# Antibody Fv mutations against a Flavobacteriaceae STAS/SEC14 domain-containing protein

Target sequence: MFQSLKNSPFYKEAFNQLSYSFGTFYLFPGFVVAEINEGVVFSWEDHGKTVTEDIGNLYDENGEGLIYITNRVHNYSVNPIGWLQFYKSKYKLKAYVIVTYSKKGYSNTLLEKLFMSANIYRFTALEKAIEWAKKECLVSTSN

Starting Fv, numbered sequentially along each chain: VH: QVQLVQSGAEVKKPGSSVKVSCKASGGKSSLRSISWVRQAPGQGLEWMGGINPSRDTTNYAQKFQGRVTITADESTSTAYMELSSLRSEDTAVYYCARRQKHLFVLEFWGQGTLVTVSS VL: DIQMTQSPSSLSASVGDRVTITCRASQSINRMLNWYQQKPGKAPKLLIYAAHNLASGVPSRFSGSGSGTDFTLTISSLQPEDFATYYCQQFLNKPYTFGQGTKVEIK

In silico complex, binder last:
Amino acid sequence: MFQSLKNSPFYKEAFNQLSYSFGTFYLFPGFVVAEINEGVVFSWEDHGKTVTEDIGNLYDENGEGLIYITNRVHNYSVNPIGWLQFYKSKYKLKAYVIVTYSKKGYSNTLLEKLFMSANIYRFTALEKAIEWAKKECLVSTSN
Amino acid sequence: QVQLVQSGAEVKKPGSSVKVSCKASGGKSSLRSISWVRQAPGQGLEWMGGINPSRDTTNYAQKFQGRVTITADESTSTAYMELSSLRSEDTAVYYCARRQKHLFVLEFWGQGTLVTVSS
Amino acid sequence: DIQMTQSPSSLSASVGDRVTITCRASQSINRMLNWYQQKPGKAPKLLIYAAHNLASGVPSRFSGSGSGTDFTLTISSLQPEDFATYYCQQFLNKPYTFGQGTKVEIK
């Protein structure tokens, strides 16, 4: 049983990986899996802006149609006002997908929902979130 | 399926300019991210530059900086590449290619435009 | 700029041979490496994307491997239609540079 992406069969399917002192982002066709380190207070100015710019440059997109999966293997918090700055910078998401393994992990996401304009989905297994994202990406990329 | 149709072959004199068009049609005909790649006779592929209108970005390889201009008209789904101060070594087939959404690949290629530069 | 070096520049092979072409990047590009096949007078055709993934309609005799700086394209049993020039391309940073190409010829 795996919870982290590195220990999953999906690891080799990622075509790129962005590693920072605060977390790791795995890049897939049409979606990103993020794993933020324990105890981080994730903010736009300290973390989100840099990651968003790096991901946007790699995909050569502003996130329209892109699914963001936050795999919460570690407990961290998000300054939810950061989502306003994300949208003011003309970035978008197709979906915000939360994978949690504990009550506390889920509770940490409640304030983000007030500022998130994308549809929000929750899973308790990483495999299910990735399978869902793959299916959604097929629908959005087909002619 | 999307198709990229380029303008026809051209014969040019040294010192002049050429402007090649690339029109997207069929499927989702949005330009998204268009690259220009050239190939001199008997030579390899060379990325010249690209444009992404939705990000308001244009990038050029250093070799072509100052001589190439890449533009797009979203209303007609057409990208353009203009190369100035032509020399004989600019004789090549010029391709446009569109990046597939969410992938790191040039999957859709135009048919190519032969530009011949001679006296 | 990221330099892409292919080896060999050319090779001669017979139908049925196993063919291996290598591509080296001047810095790590993770898996952001594509392979193209080009026949004379034609636009390049995508074979492999993201180092390992077969493009749609590409025969299973083609495979790709590698990560970081060293990559390989393999044709497990060369067919008559596989005589062509093969290019790798990195897609990590602009300019999206190509290798110089590997021409596969009939022996």

All structures and effects on binding here are computational predictions, not measurements.

## Light-chain R31L

Light-chain R31L is predicted to impair binding relative to the starting design, the first reference. Arg31, in CDR-L1, hydrogen-bonds to the backbone of target Ala14, rests against target Phe15 and forms a main-chain hydrogen bond with it. Leu31 contacts target Glu13 and Phe15 but makes neither bond. Nonpolar contact seems a poor substitute for hydrogen bonding along this stretch of backbone.

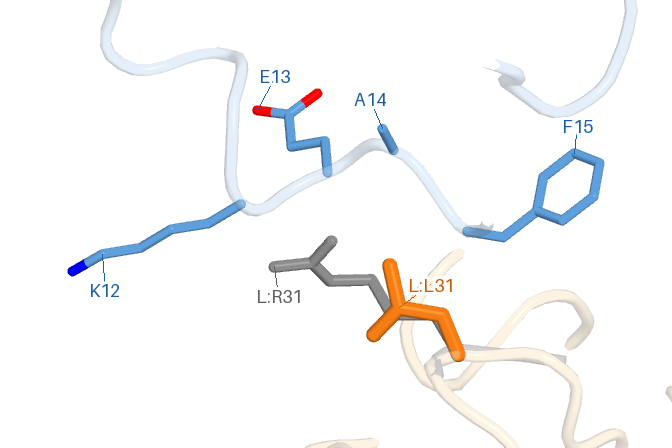
Light-chain R31L near target Lys12 to Phe15, with the old binder laid onto the new pose, the old side chain gray, the new one orange and target residues blue. Dashes in these pictures mark polar contacts in a single prediction; some don't hold up in repeat predictions, and the text doesn't count them.

## Light-chain H52I

Computed binding goes up with light-chain H52I. His52, in CDR-L2, only grazes target Lys12, whereas Ile52 settles against target Glu13, whose methylene groups may suit an aliphatic neighbor. CDR-H3 also adjusts: heavy-chain Leu103 gains contact with target Phe15 and Tyr59, and heavy-chain Arg99 moves a hydrogen bond from the backbone of target Leu58 to that of Asp60. This candidate becomes the reference.

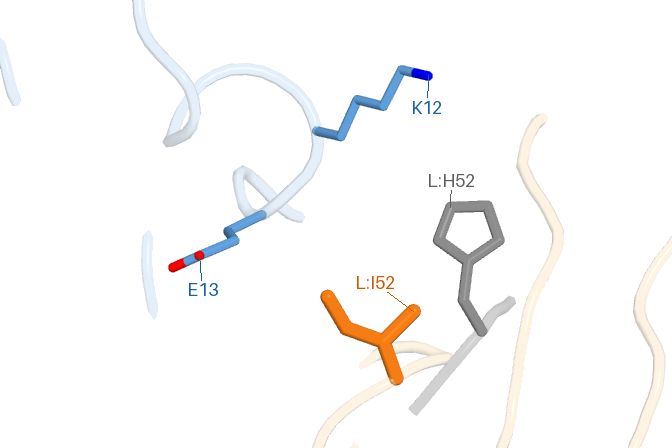
Light-chain H52I beside target Lys12 and Glu13.

## Heavy-chain R32E + light-chain R31Y

This pair is predicted to be deleterious. Heavy-chain Arg32, in CDR-H1, has only marginal contact with target Asn143, and its replacement puts a negative charge near target Glu61 and Glu64. Light-chain Tyr31 lies against target Lys12 and Glu13 but loses the arginine's hydrogen bonds to the backbone of Lys12, Ala14 and Phe15. The Fv also shifts on the target. Charge repulsion and the lost bonds are both plausible causes, and H52I alone remains the reference.

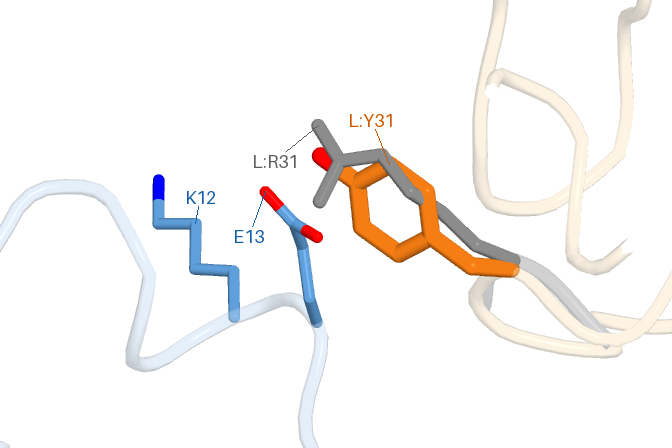
Light-chain R31Y near target Lys12 and Glu13, with the old binder laid onto the new pose.

## Heavy-chain S54Y + light-chain R31F

Predicted affinity is much lower for this candidate. In CDR-H2, heavy-chain Ser54 hydrogen-bonds through its backbone to target Asn62; Tyr54 merely touches that residue, and neighboring Arg55 loses its salt bridge to target Asp60. Light-chain Phe31 covers target Glu13, Ala14 and Phe15 without the arginine's hydrogen bonds. Both rings replace polar interactions with surface contact, though their separate costs are unknown.

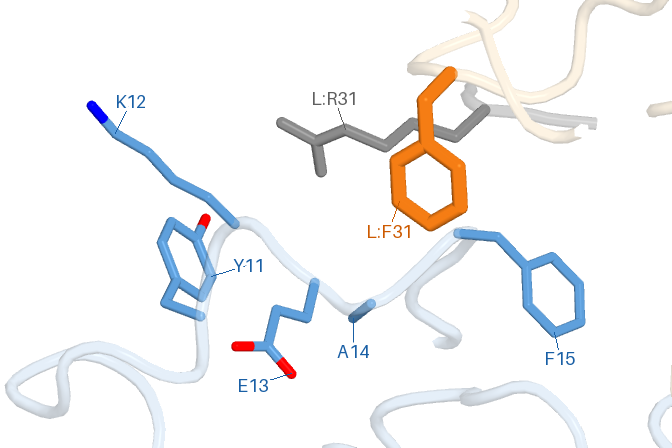
Light-chain R31F alongside target Tyr11 to Phe15.

## Heavy-chain F108I

Heavy-chain F108I is predicted to bind far worse than the reference. Phe108, at the end of CDR-H3, just brushes target Ser142, and Ile108 has no stable target contact, so direct contacts do not explain the size of the drop. However, heavy-chain Leu103 leaves target Phe15 and Tyr59, and heavy-chain Arg99 returns to the backbone of target Leu58. The ring may support the loop's shape from within the antibody.

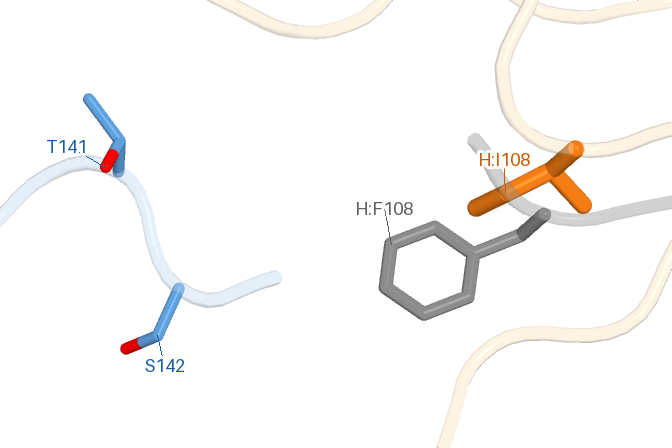
Heavy-chain F108I with target Thr141 and Ser142.

## Light-chain R31L + M32I

Computed binding falls sharply with these adjacent CDR-L1 mutations. Leu31 keeps contact with target Phe15 but again forms no hydrogen bonds. Met32 touches target Phe15, Asn16 and Leu58, while the shorter, branched Ile32 reaches only the first two. The pose moves, and heavy-chain Phe104 takes over from Leu103 against target Phe15 and Tyr59. R31L is already unfavorable on the starting design, so the share due to M32I is uncertain.

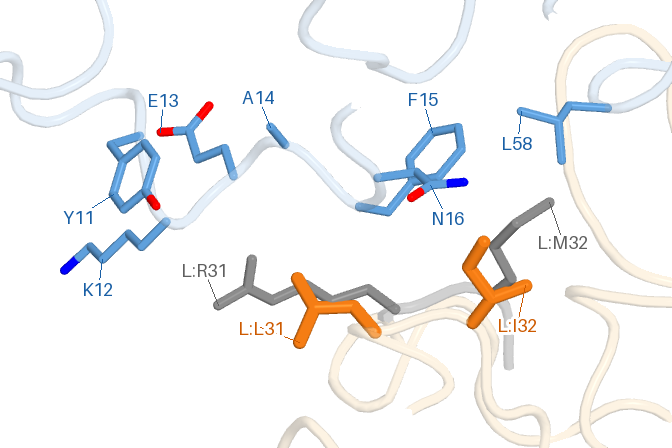
Light-chain R31L + M32I with target Tyr11 to Asn16 and Leu58.

## Heavy-chain R98Y + light-chain M32W

This combination is predicted to be strongly deleterious. Heavy-chain Arg98, at the base of CDR-H3, skims target Asn143, and Tyr98 makes no lasting target contact. Light-chain Trp32 hydrogen-bonds to the backbone of target Phe15 and reaches Pro29, but leaves Asn16 and Leu58. Light-chain Asn30 loses its bond to target Asn16, and heavy-chain Phe104 again replaces Leu103 at target Phe15 and Tyr59. The bulky indole, an altered CDR-H3 base or both could be responsible.

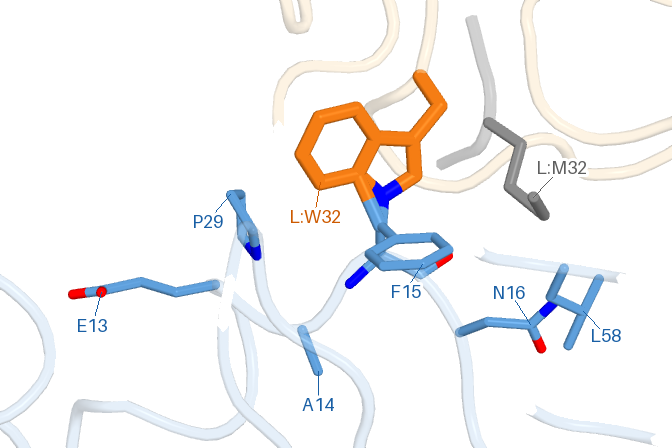
Light-chain M32W among target Glu13 to Asn16, Pro29 and Leu58.

## Light-chain M32I + N53G

Predicted affinity is lower with this pair. Ile32 again contacts target Phe15 and Asn16 but not Leu58. In CDR-L2, Asn53 has only a glancing contact with target Pro29, and Gly53 has no consistent one. Heavy-chain Leu103 also comes away from target Tyr59. Branching at position 32 or extra flexibility from glycine might unsettle the loops, but this candidate cannot separate them.

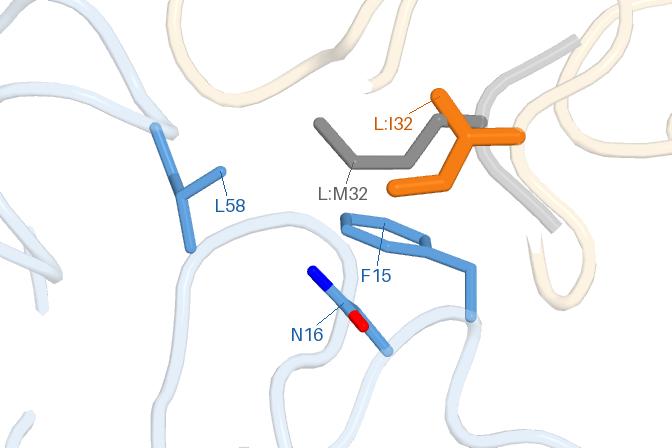
Light-chain M32I with target Phe15, Asn16 and Leu58.

## Light-chain M32F

On its own, light-chain M32F is predicted to impair binding severely. Phe32 retains the methionine's contacts with target Asn16 and Leu58 but loses Phe15. Next door, light-chain Arg31 loses its main-chain hydrogen bond to target Phe15, and heavy-chain Leu103 parts from target Tyr59. A rigid ring probably fits less easily than flexible methionine and disturbs the adjacent backbone pairing.

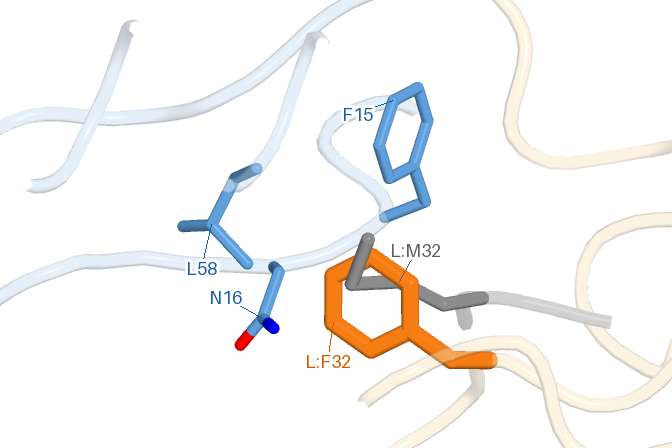
Light-chain M32F with target Phe15, Asn16 and Leu58.

## Heavy-chain R99V + light-chain N30I

This candidate is predicted to bind much worse. Heavy-chain Arg99, in CDR-H3, forms a salt bridge with target Asp60 and hydrogen-bonds to the backbone of Tyr59 and Asp60; Val99 holds no contact. Light-chain Ile30, in CDR-L1, trades the asparagine's hydrogen bond to target Asn16 for contact with Glu13 and Phe15. The Fv repositions and heavy-chain Lys101 pairs with target Asp60, which apparently does not make up for the polar interactions lost at the two sites.

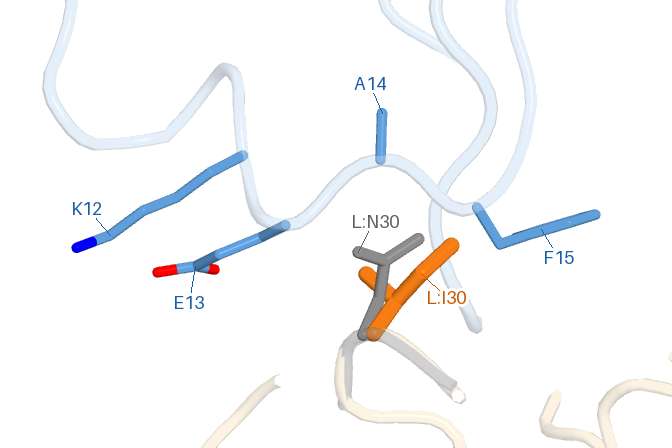
Light-chain N30I near target Lys12 to Phe15, with the old binder laid onto the new pose.

## Light-chain R31K + N53Y

Together these mutations are predicted to be beneficial. Lys31 gives up the arginine's bonds to target Lys12 and Ala14, but preserves the positive charge, the contact with target Phe15 and the main-chain bond to it. Where Asn53 hardly meets the target, Tyr53 hydrogen-bonds to the backbone of Glu13 and lies across Pro29, Val139, Ser140 and Thr141. Light-chain Ile52 now touches target Thr141 and pairs backbones with Ser142.

Engaging the target's C-terminal tail is a likely source of the gain, although neither mutation is tested alone. This candidate, which retains H52I, becomes the reference.

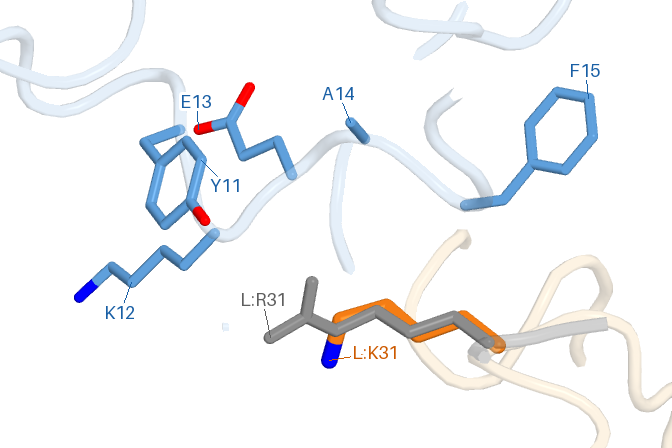
Light-chain R31K alongside target Tyr11 to Phe15.

## Light-chain M32G

Light-chain M32G is predicted to be neutral. Of the methionine's contacts with target Phe15, Asn16 and Leu58, only a faint touch on Phe15 survives. Heavy-chain Ser33 and Asn52 gain hydrogen bonds to target Asp60, while light-chain Lys94 loses its salt bridge to it. In this background the methionine appears dispensable, suggesting that earlier replacements suffer more from awkward shape than from lost contact. The reference keeps Met32.

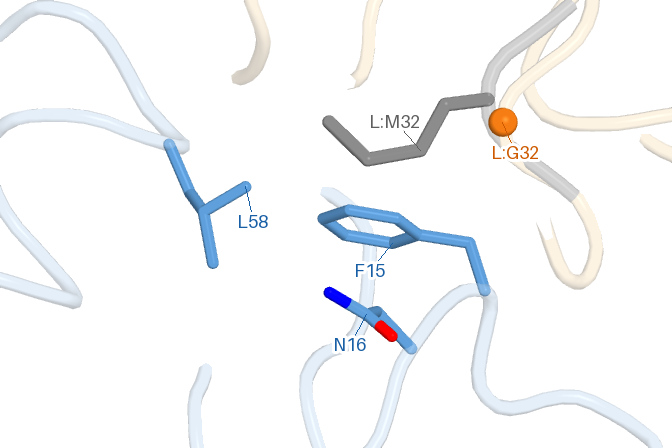
Light-chain M32G with target Phe15, Asn16 and Leu58.

## Heavy-chain L103I + light-chain Y53W

Computed binding is about unchanged for this pair. Heavy-chain Ile103, in CDR-H3, keeps the leucine's contacts with target Phe15 and Pro29 but not Tyr59. Light-chain Trp53 reproduces the tyrosine's contacts, including the hydrogen bond to the backbone of target Glu13, and adds packing against Glu13 and Lys134. Both mutations conserve side-chain character and seem tolerated, though opposing effects could cancel. Neither is carried forward.

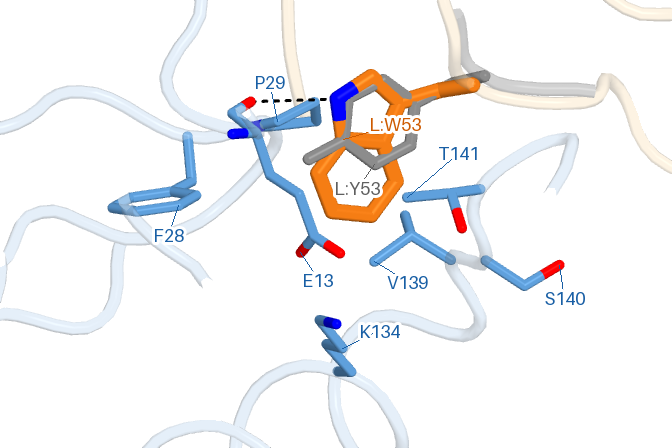
Light-chain Y53W among target Glu13, Phe28, Pro29, Lys134 and Val139 to Thr141.

## Light-chain Y53L

Predicted affinity drops steeply with light-chain Y53L. Leu53 has no side-chain donor for the backbone of target Glu13, loses Val139 to Thr141 and scarcely reaches Pro29. The binding pose changes, and heavy-chain His102 leaves target Pro29. This single mutation suggests that hydrophobicity is not enough here: the site seems to need the broad ring and hydrogen-bond donor that tyrosine and tryptophan share. Tyr53 stays.

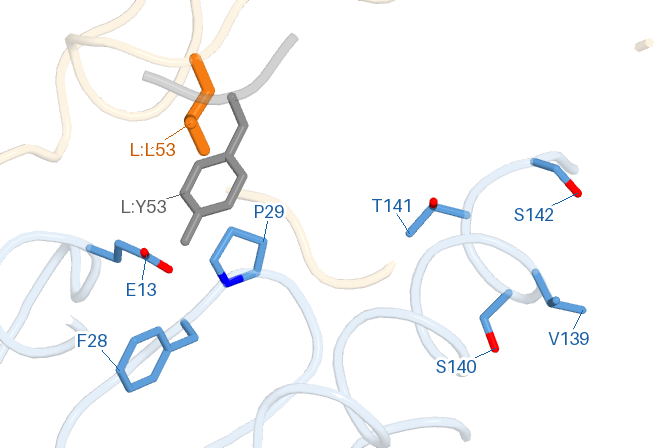
Light-chain Y53L with target Glu13, Phe28, Pro29 and Val139 to Ser142.

## Heavy-chain R55I + light-chain Y49A

This candidate is predicted to bind worse than the reference. Heavy-chain Arg55, in CDR-H2, forms a salt bridge with target Asp60 and hydrogen-bonds to Asn57, Asn62 and the backbone of Gly56 and Glu61. Ile55 only rests against target Glu61 and Asn62. In the light-chain framework, Ala49 loses the tyrosine's contact with target Pro29, and nearby Ile52 leaves target Glu13 and Thr141. Either the lost polar network or the weakened packing could explain the decline, and neither mutation is kept.

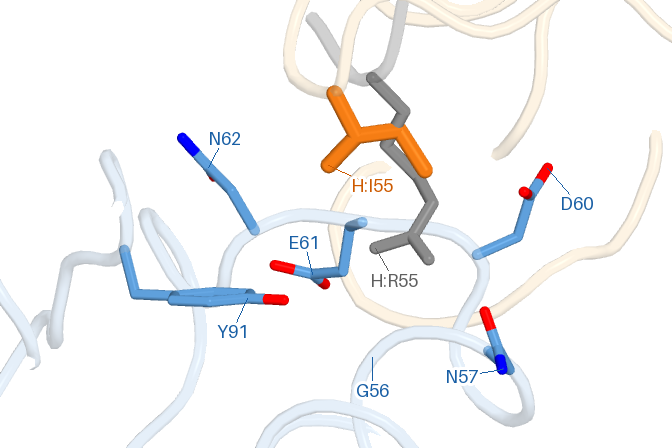
Heavy-chain R55I with target Gly56, Asn57, Asp60 to Asn62 and Tyr91.

## Final design

The best design carries light-chain R31K + H52I + N53Y on an unchanged heavy chain. It is predicted to bind far better than the starting Fv, with a confidently modelled interface.

Final sequence: VH: QVQLVQSGAEVKKPGSSVKVSCKASGGKSSLRSISWVRQAPGQGLEWMGGINPSRDTTNYAQKFQGRVTITADESTSTAYMELSSLRSEDTAVYYCARRQKHLFVLEFWGQGTLVTVSS VL: DIQMTQSPSSLSASVGDRVTITCRASQSINKMLNWYQQKPGKAPKLLIYAAIYLASGVPSRFSGSGSGTDFTLTISSLQPEDFATYYCQQFLNKPYTFGQGTKVEIK

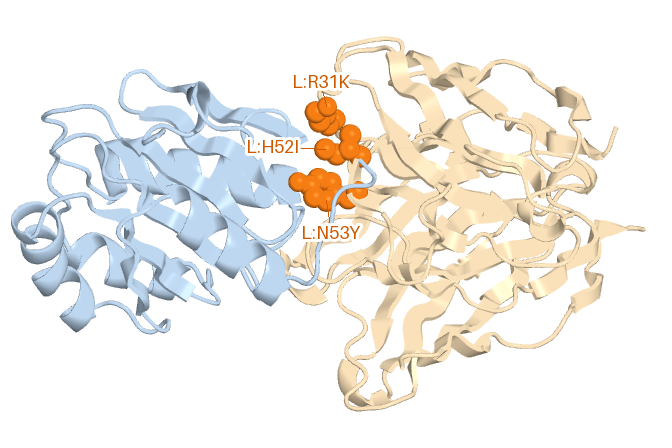
The whole final complex, with the target pale blue, the binder pale orange and the side chains that differ from the start as orange spheres.

## What the predictions favor against this target

Around target Glu13, Pro29 and Val139 to Ser142, the predictions favor isoleucine at light-chain 52 and a large aromatic hydrogen-bond donor at light-chain 53. Tyrosine serves there, tryptophan appears comparable, and leucine is strongly disfavored.

At target Phe15, they favor lysine or arginine at light-chain 31, which retain the main-chain hydrogen bond that leucine and the aromatic replacements lose. Light-chain 32 accepts methionine or glycine, while every candidate with a branched or aromatic residue there has lower computed binding. Heavy-chain 103 offers an aliphatic side chain to target Phe15 and Pro29, and heavy-chain Phe108 is worth preserving despite its minimal direct contact.

The acidic loop at target Asp60 and Glu61 is met by positive charges and hydrogen-bond donors, notably heavy-chain Arg55 and Arg99 and light-chain Lys94. Although the evidence comes from paired mutations, the predictions argue against replacing those arginines with hydrophobic residues or placing a negative charge near this loop.